# Mutations at the interface of a minibinder with U2 small nuclear ribonucleoprotein B

The target was U2 small nuclear ribonucleoprotein B.

Target sequence: MSASVEPIQTLYINNLNDKLSKEQLKQSLYLLFSQFGTILDIVALKTERMRGQAWVSYLSVQNATDAMNKLQGFDFFGKPMKIQYAKTKSNAVERFEKALQVKA

Starting minibinder sequence: SEEEFREELERSLEEVEERASDKEEARRLAEAIRRDPFLAQIFIAIVKGMKGDVDADRILRGVRAFLEELARLRNQ

All structures and binding outcomes described here were computed, and none was measured.

## The binder's third and fourth helices

With I46D and R61S in place, the binder was predicted to bind far more weakly than the starting design. Ile46, in helix 3, had rested against target Leu31 and Leu32, while Arg61, in helix 4, had hydrogen-bonded to the target's Gln35 backbone. The variant could not be placed reliably, perhaps because burying a carboxylate among leucines is costly.

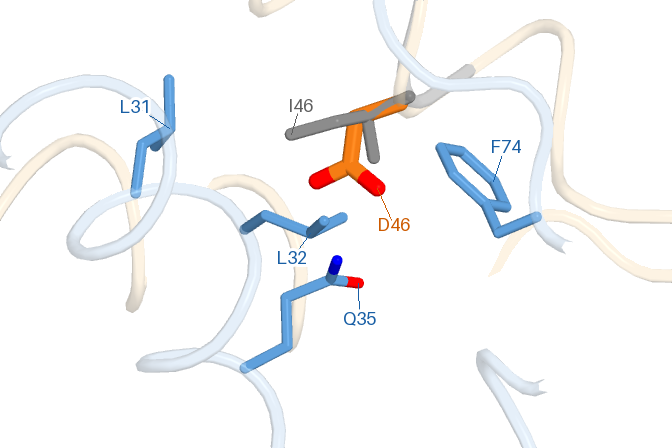
I46D overlaid on the earlier pose near target Leu31, Leu32, Gln35 and Phe74, with the old side chain gray, the new one orange and target residues blue. Throughout, dashed lines are the polar contacts of just the one model drawn; the text follows the consensus of the predictions, so the two can differ.

F43Y, R58K and E69D were expected to weaken the complex greatly. Phe43 had made no consistent target contact, but in helix 4, Arg58 had engaged target Gln35 and Phe36, and Glu69 had lain against target Tyr30. No dependable structure emerged to distinguish their effects.

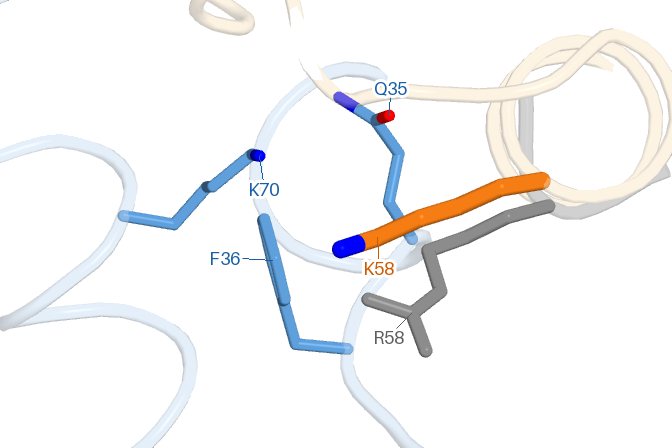
R58K overlaid on the earlier pose beside target Gln35, Phe36 and Lys70.

L39V, R58K and L70V left predicted binding about as it was. Lys58 kept target Gln35 but lost the backbone hydrogen bond and target Phe36, while binder Ile59 and Phe66 gained contacts. Positions 39 and 70 remained marginal. This tolerance of lysine suggested that F43Y or E69D had contributed to the previous loss.

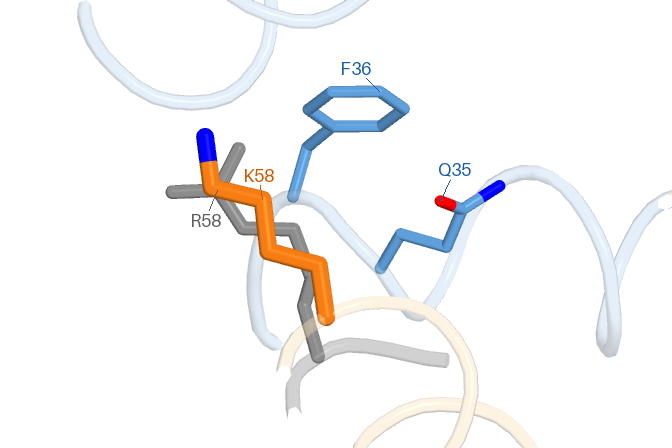
R58K beside target Gln35 and Phe36.

Introducing A45M, R58M and I59E sharply lowered predicted binding, leaving the binding mode uncertain. Ala45, in helix 3, had grazed target Phe74, and Ile59 had grazed target Gln35. Crowding at 45, loss of the polar arginine tip at 58 or the new charge at 59 could each have been responsible.

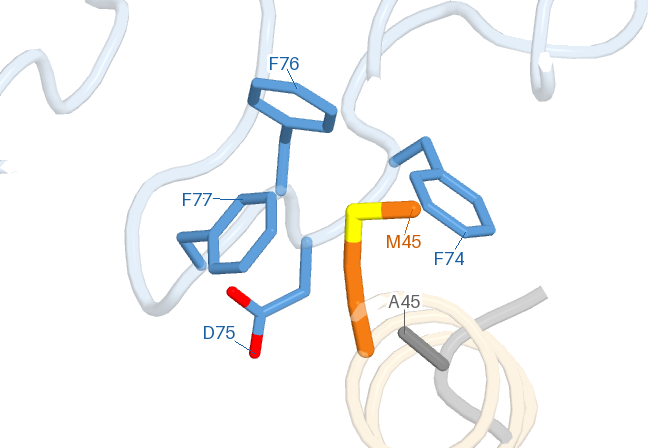
A45M near target Phe74, Asp75, Phe76 and Phe77.

## Around target Gln27 and Leu31

F38Y with F66M severely impaired modelled binding. Phe38, in helix 3, had met target Gln24 and Phe77, and Phe66, in helix 4, had covered target Gln27 and Leu31. Without a trustworthy structure, the added hydroxyl and the lost ring were both plausible causes.

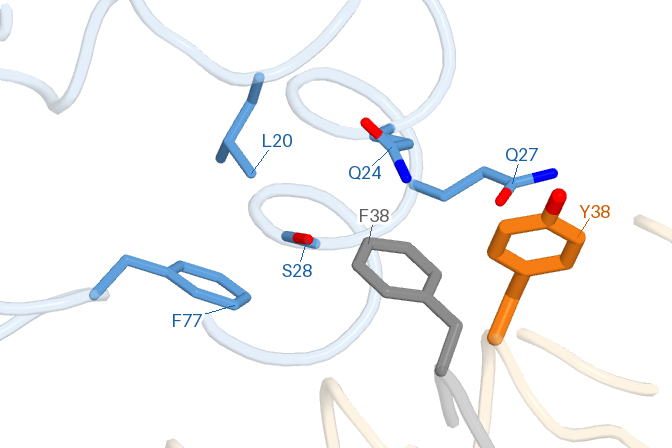
F38Y among target Leu20, Gln24, Gln27, Ser28 and Phe77.

In predicted binding, F66Y and L70M made the binder far superior to the starting design. Tyr66 preserved the ring's contacts with target Gln27 and Leu31, and Met70 settled against that glutamine, which Leu70 had only brushed. A polar-edged ring and a flexible neighbor may have suited this partly polar surface, although neither was tested alone. Both mutations were carried forward.

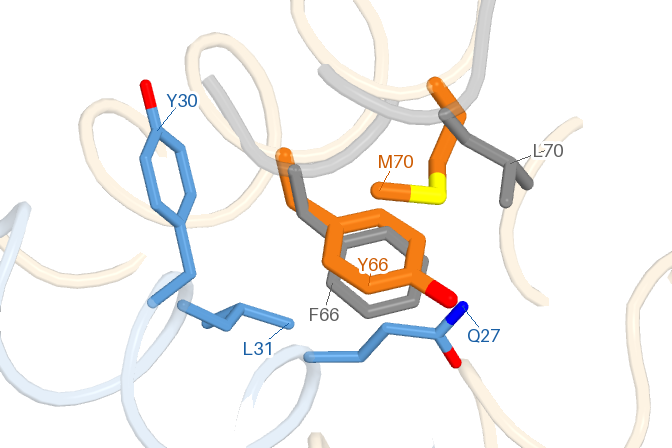
F66Y and L70M beside target Gln27, Tyr30 and Leu31.

With I42Y, D53E and E69Y, the modelled binder greatly underperformed the best design so far. Tyr42, in helix 3, retained isoleucine's contacts with target Ser28 and Leu31, adding a hydrogen bond to the serine and contact with target Phe77. Tyr69 reached target Gln27 as well as Tyr30. However, loop residue 53 lost its salt bridge to target Lys70, and binder Gln41 left target Phe77. The contacts did not clearly explain so large a decline.

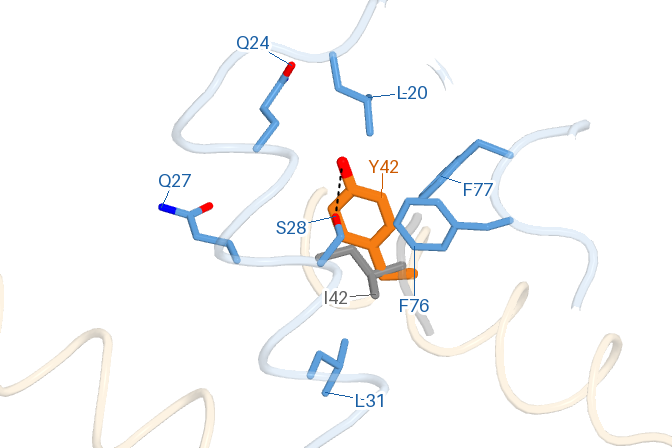
I42Y among target Leu20, Gln24, Gln27, Ser28, Leu31, Phe76 and Phe77.

R58Q and M70S were expected to weaken the complex substantially. Gln58 kept target Gln35 but no longer reached Phe36, and Ser70 exchanged methionine's packing for a hydrogen bond to target Gln27. The shorter side chains presumably covered less surface, for which the new bond did not compensate.

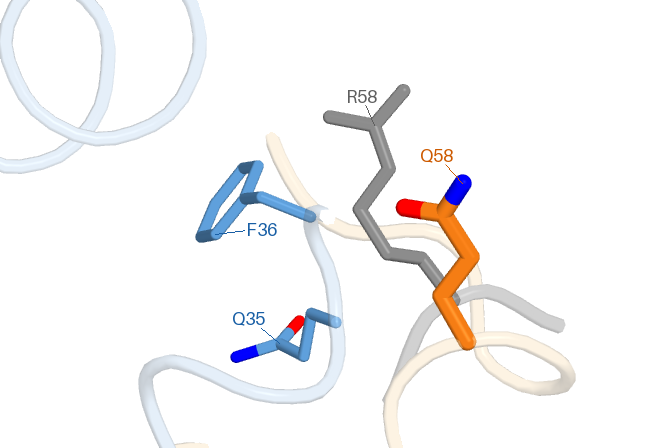
R58Q beside target Gln35 and Phe36.

I46F and E69F greatly weakened predicted binding, and no credible arrangement was found. Phenylalanine preserved hydrophobicity at 46, but its rigid ring may not have fitted against target Leu31 and Leu32. The replacement of Glu69 beside target Tyr30 could also have contributed.

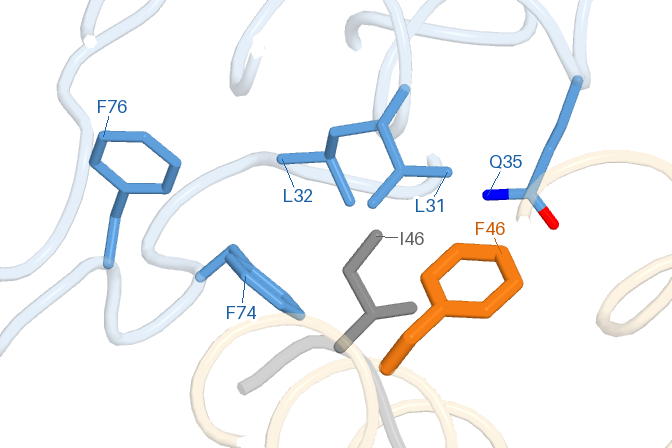
I46F near target Leu31, Leu32, Gln35, Phe74 and Phe76.

## The margins of the helical contact

Introducing F38L, D53N and I59L raised predicted binding. Leu38 only skimmed target Gln24 and Gln27, where phenylalanine had lain closely, Asn53 gave up the salt bridge to target Lys70, and Leu59 lightly touched target Leu31 and Gln35. Elsewhere, binder Gln41 left target Phe77, but Ile42 gained target Gln27, Ile46 gained target Phe76, and loop residue Lys51 formed a salt bridge with target Asp75. The benefit may therefore have come from a small reseating of the binder. All three mutations were retained.

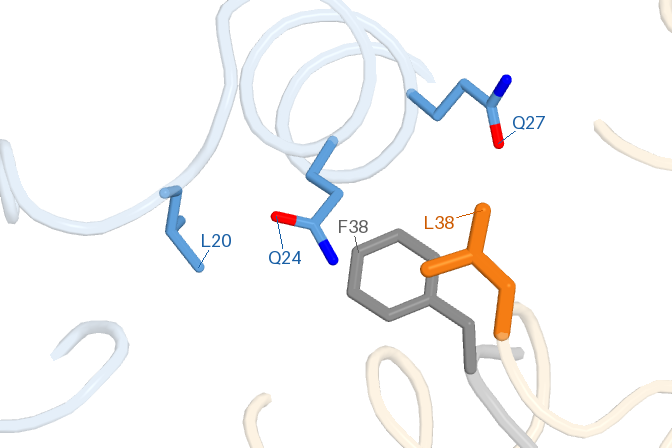
F38L near target Leu20, Gln24 and Gln27.

R61H, Y66H and E69D strongly impaired computed binding. His61 lost the hydrogen bond to the target's Gln35 backbone, and Asp69 no longer reached target Tyr30. His66 kept a hydrogen bond that Tyr66 had by then formed with target Gln27, but lost target Leu31. Binder Asp55 and Arg58 gained hydrogen bonds to target Gln35, apparently too little to offset these losses and those at target Phe36, Asp75 and Phe76.

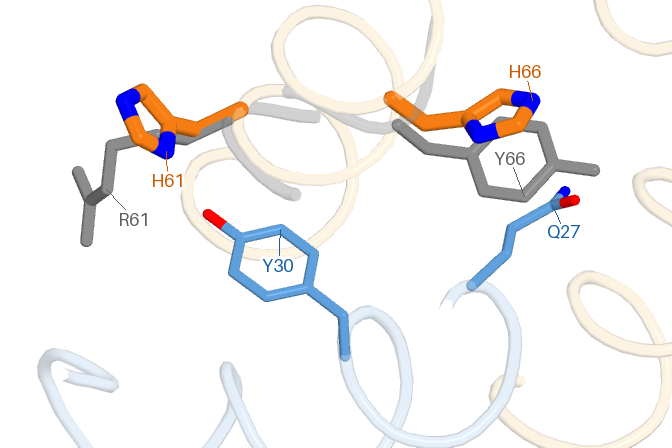
Y66H and R61H near target Gln27 and Tyr30, with the old binder overlaid on the new pose.

In modelled binding, G49Y, G62N and E69M made the binder far inferior to the best design so far. Gly49, in helix 3, had lain just against target Phe74 and Asp75, and Gly62, in helix 4, against target Leu31, Ser34 and Gln35. The variant had no reliable placement. Side chains at these glycines may have obstructed close approach, although Glu69 had also been removed from target Tyr30.

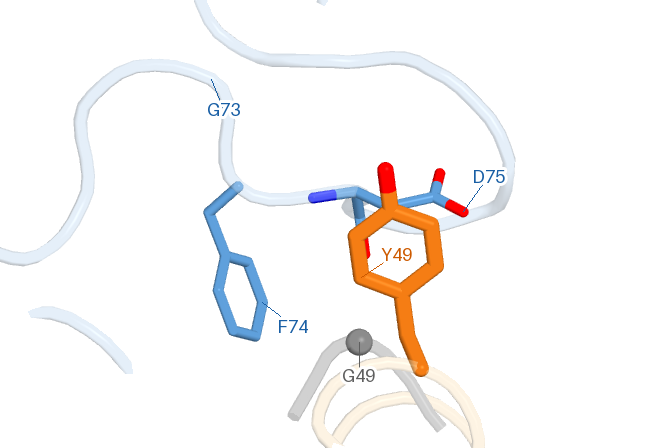
G49Y overlaid on the earlier pose near target Gly73, Phe74 and Asp75.

With E7R and M70Q, the binder appeared in the predictions to match the best design so far. Position 7, in helix 1, made no lasting target contact either way. Gln70 only brushed target Gln27, and binder Tyr66 lost its hydrogen bond to that residue, suggesting that neither interaction was essential. The mutations were not kept.

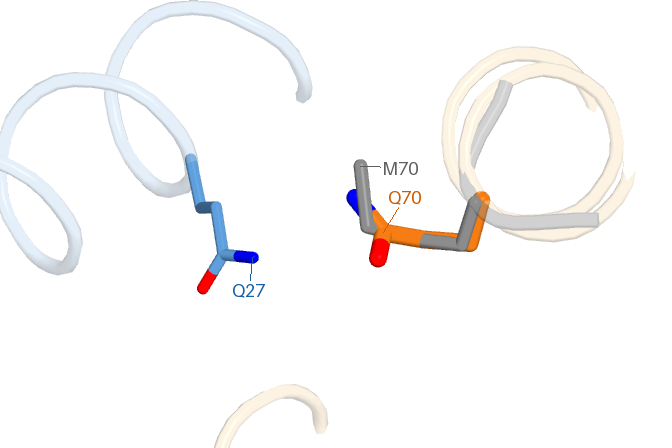
M70Q beside target Gln27.

## The hydrophobic center and its neighbors

L38V, R58Q and Y66L were expected to weaken the complex considerably. Val38 lost a slight contact with target Gln24, and Gln58 lost target Phe36 and scarcely reached Gln35. Leu66 lay against target Gln27, Tyr30 and Leu31 but could not hydrogen-bond through its side chain. The contacts with target Phe76 and Asp75 also disappeared. R58Q had now accompanied two large declines, which implicated it without isolating it.

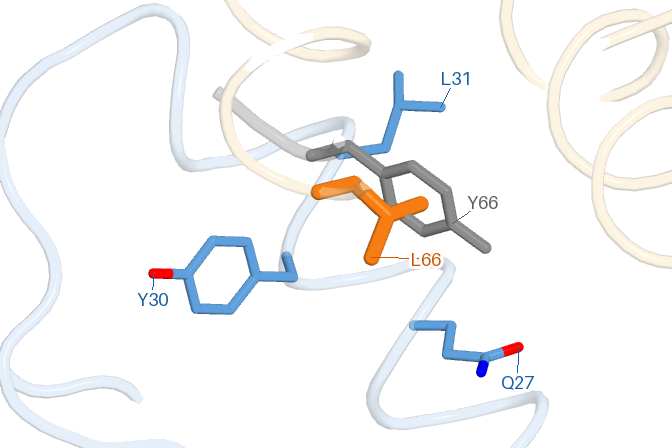
Y66L beside target Gln27, Tyr30 and Leu31.

I46E and R61K drastically weakened predicted binding, leaving no convincing complex. Glutamate put a charge where Ile46 had met target Leu31, Leu32 and Phe76, probably an unfavorable exchange, as with aspartate earlier. Lysine preserved the charge of Arg61 but perhaps not its hydrogen bond to the target's Gln35 backbone.

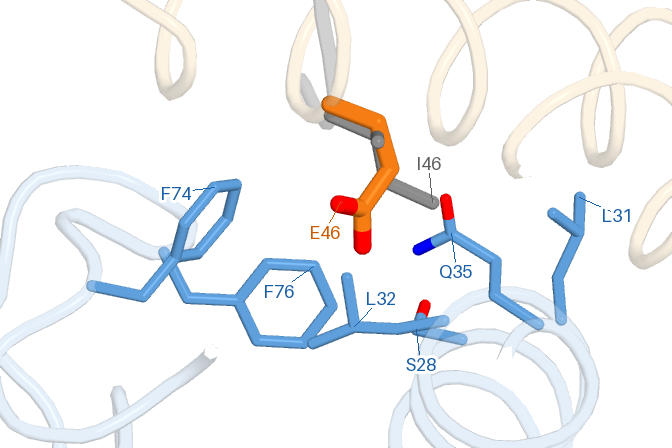
I46E overlaid on the earlier pose among target Ser28, Leu31, Leu32, Gln35, Phe74 and Phe76.

Introducing L38N and L39E left modelled binding essentially intact. Like the leucines they replaced, both residues made only glancing contacts, Asn38 with target Gln27 and Glu39 with target Gln27 and Leu31. Their peripheral location in helix 3 presumably allowed polar groups. Binder Ala45, Arg58 and Leu59 gained contacts without a net benefit, and the variant was set aside.

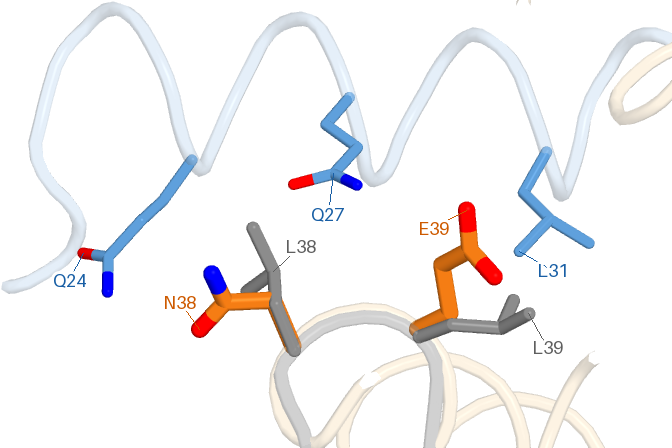
L38N and L39E near target Gln24, Gln27 and Leu31.

G62Y with Y66E severely impaired predicted binding, and the variant could not be positioned with confidence. Tyrosine added bulk where Gly62 had approached target Leu31, Ser34 and Gln35, while glutamate replaced the ring covering target Gln27 and Leu31. Either crowding or a charge beside that leucine could have disrupted the fit.

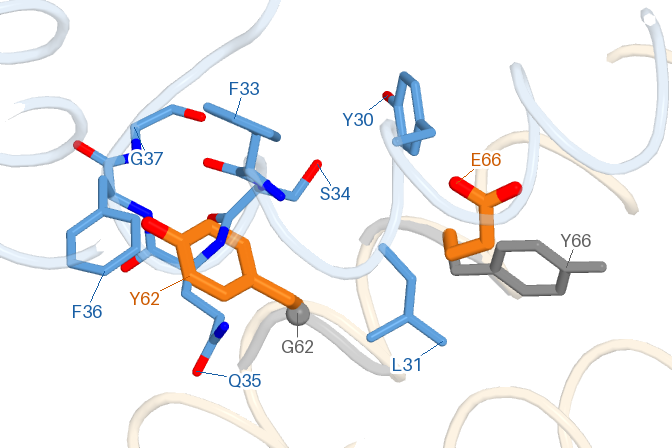
G62Y and Y66E overlaid on the earlier pose near target Tyr30, Leu31, Phe33, Ser34, Gln35, Phe36 and Gly37.

## The interface as a whole

The best design overall carried F38L, D53N, I59L, F66Y and L70M. It was predicted to bind far better than the starting design, through a confidently modelled interface.

Final sequence: SEEEFREELERSLEEVEERASDKEEARRLAEAIRRDPLLAQIFIAIVKGMKGNVDADRLLRGVRAYLEEMARLRNQ

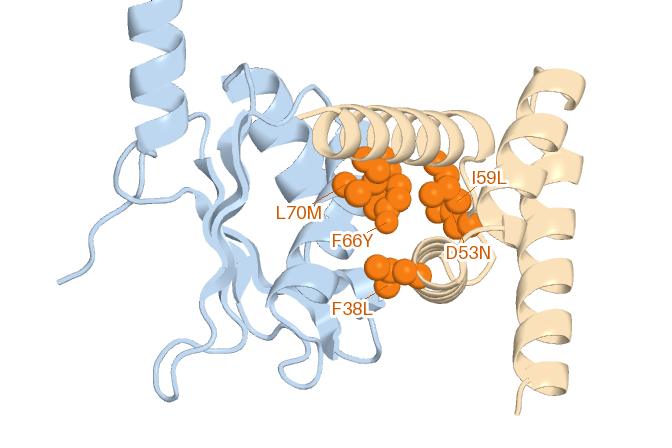
The final complex, with the target pale blue, the binder pale orange and side chains that differ from the start shown as orange spheres.

The predictions favored hydrophobic coverage of target Leu31 and its surroundings by binder Ile42, Ile46, Val63 and Tyr66. Branched aliphatic side chains suited 42 and 46, and a six-membered aromatic ring suited 66. Binder Ala45 and Met50 extended this surface to target Phe77 and Phe74. Around it, the models favored long side chains: Arg58 (or possibly lysine) and Arg61 at target Gln35, Glu69 against target Tyr30, Lys51 paired with target Asp75, and methionine or glutamine at 70 near target Gln27. Binder positions 38 and 39 could accept polar residues, and the salt bridge from position 53 appeared dispensable.

The predictions disfavored variants with charge or an aromatic ring at binder position 46, added bulk at Ala45, Gly49 or Gly62, glutamine at 58, or replacements for Arg61 and Glu69. Because these mutations always came in combination, each warning remained an inference. Overall, the models favored a close hydrophobic fit with long polar side chains at its rim, and extra hydrogen bonds did not by themselves ensure better predicted binding.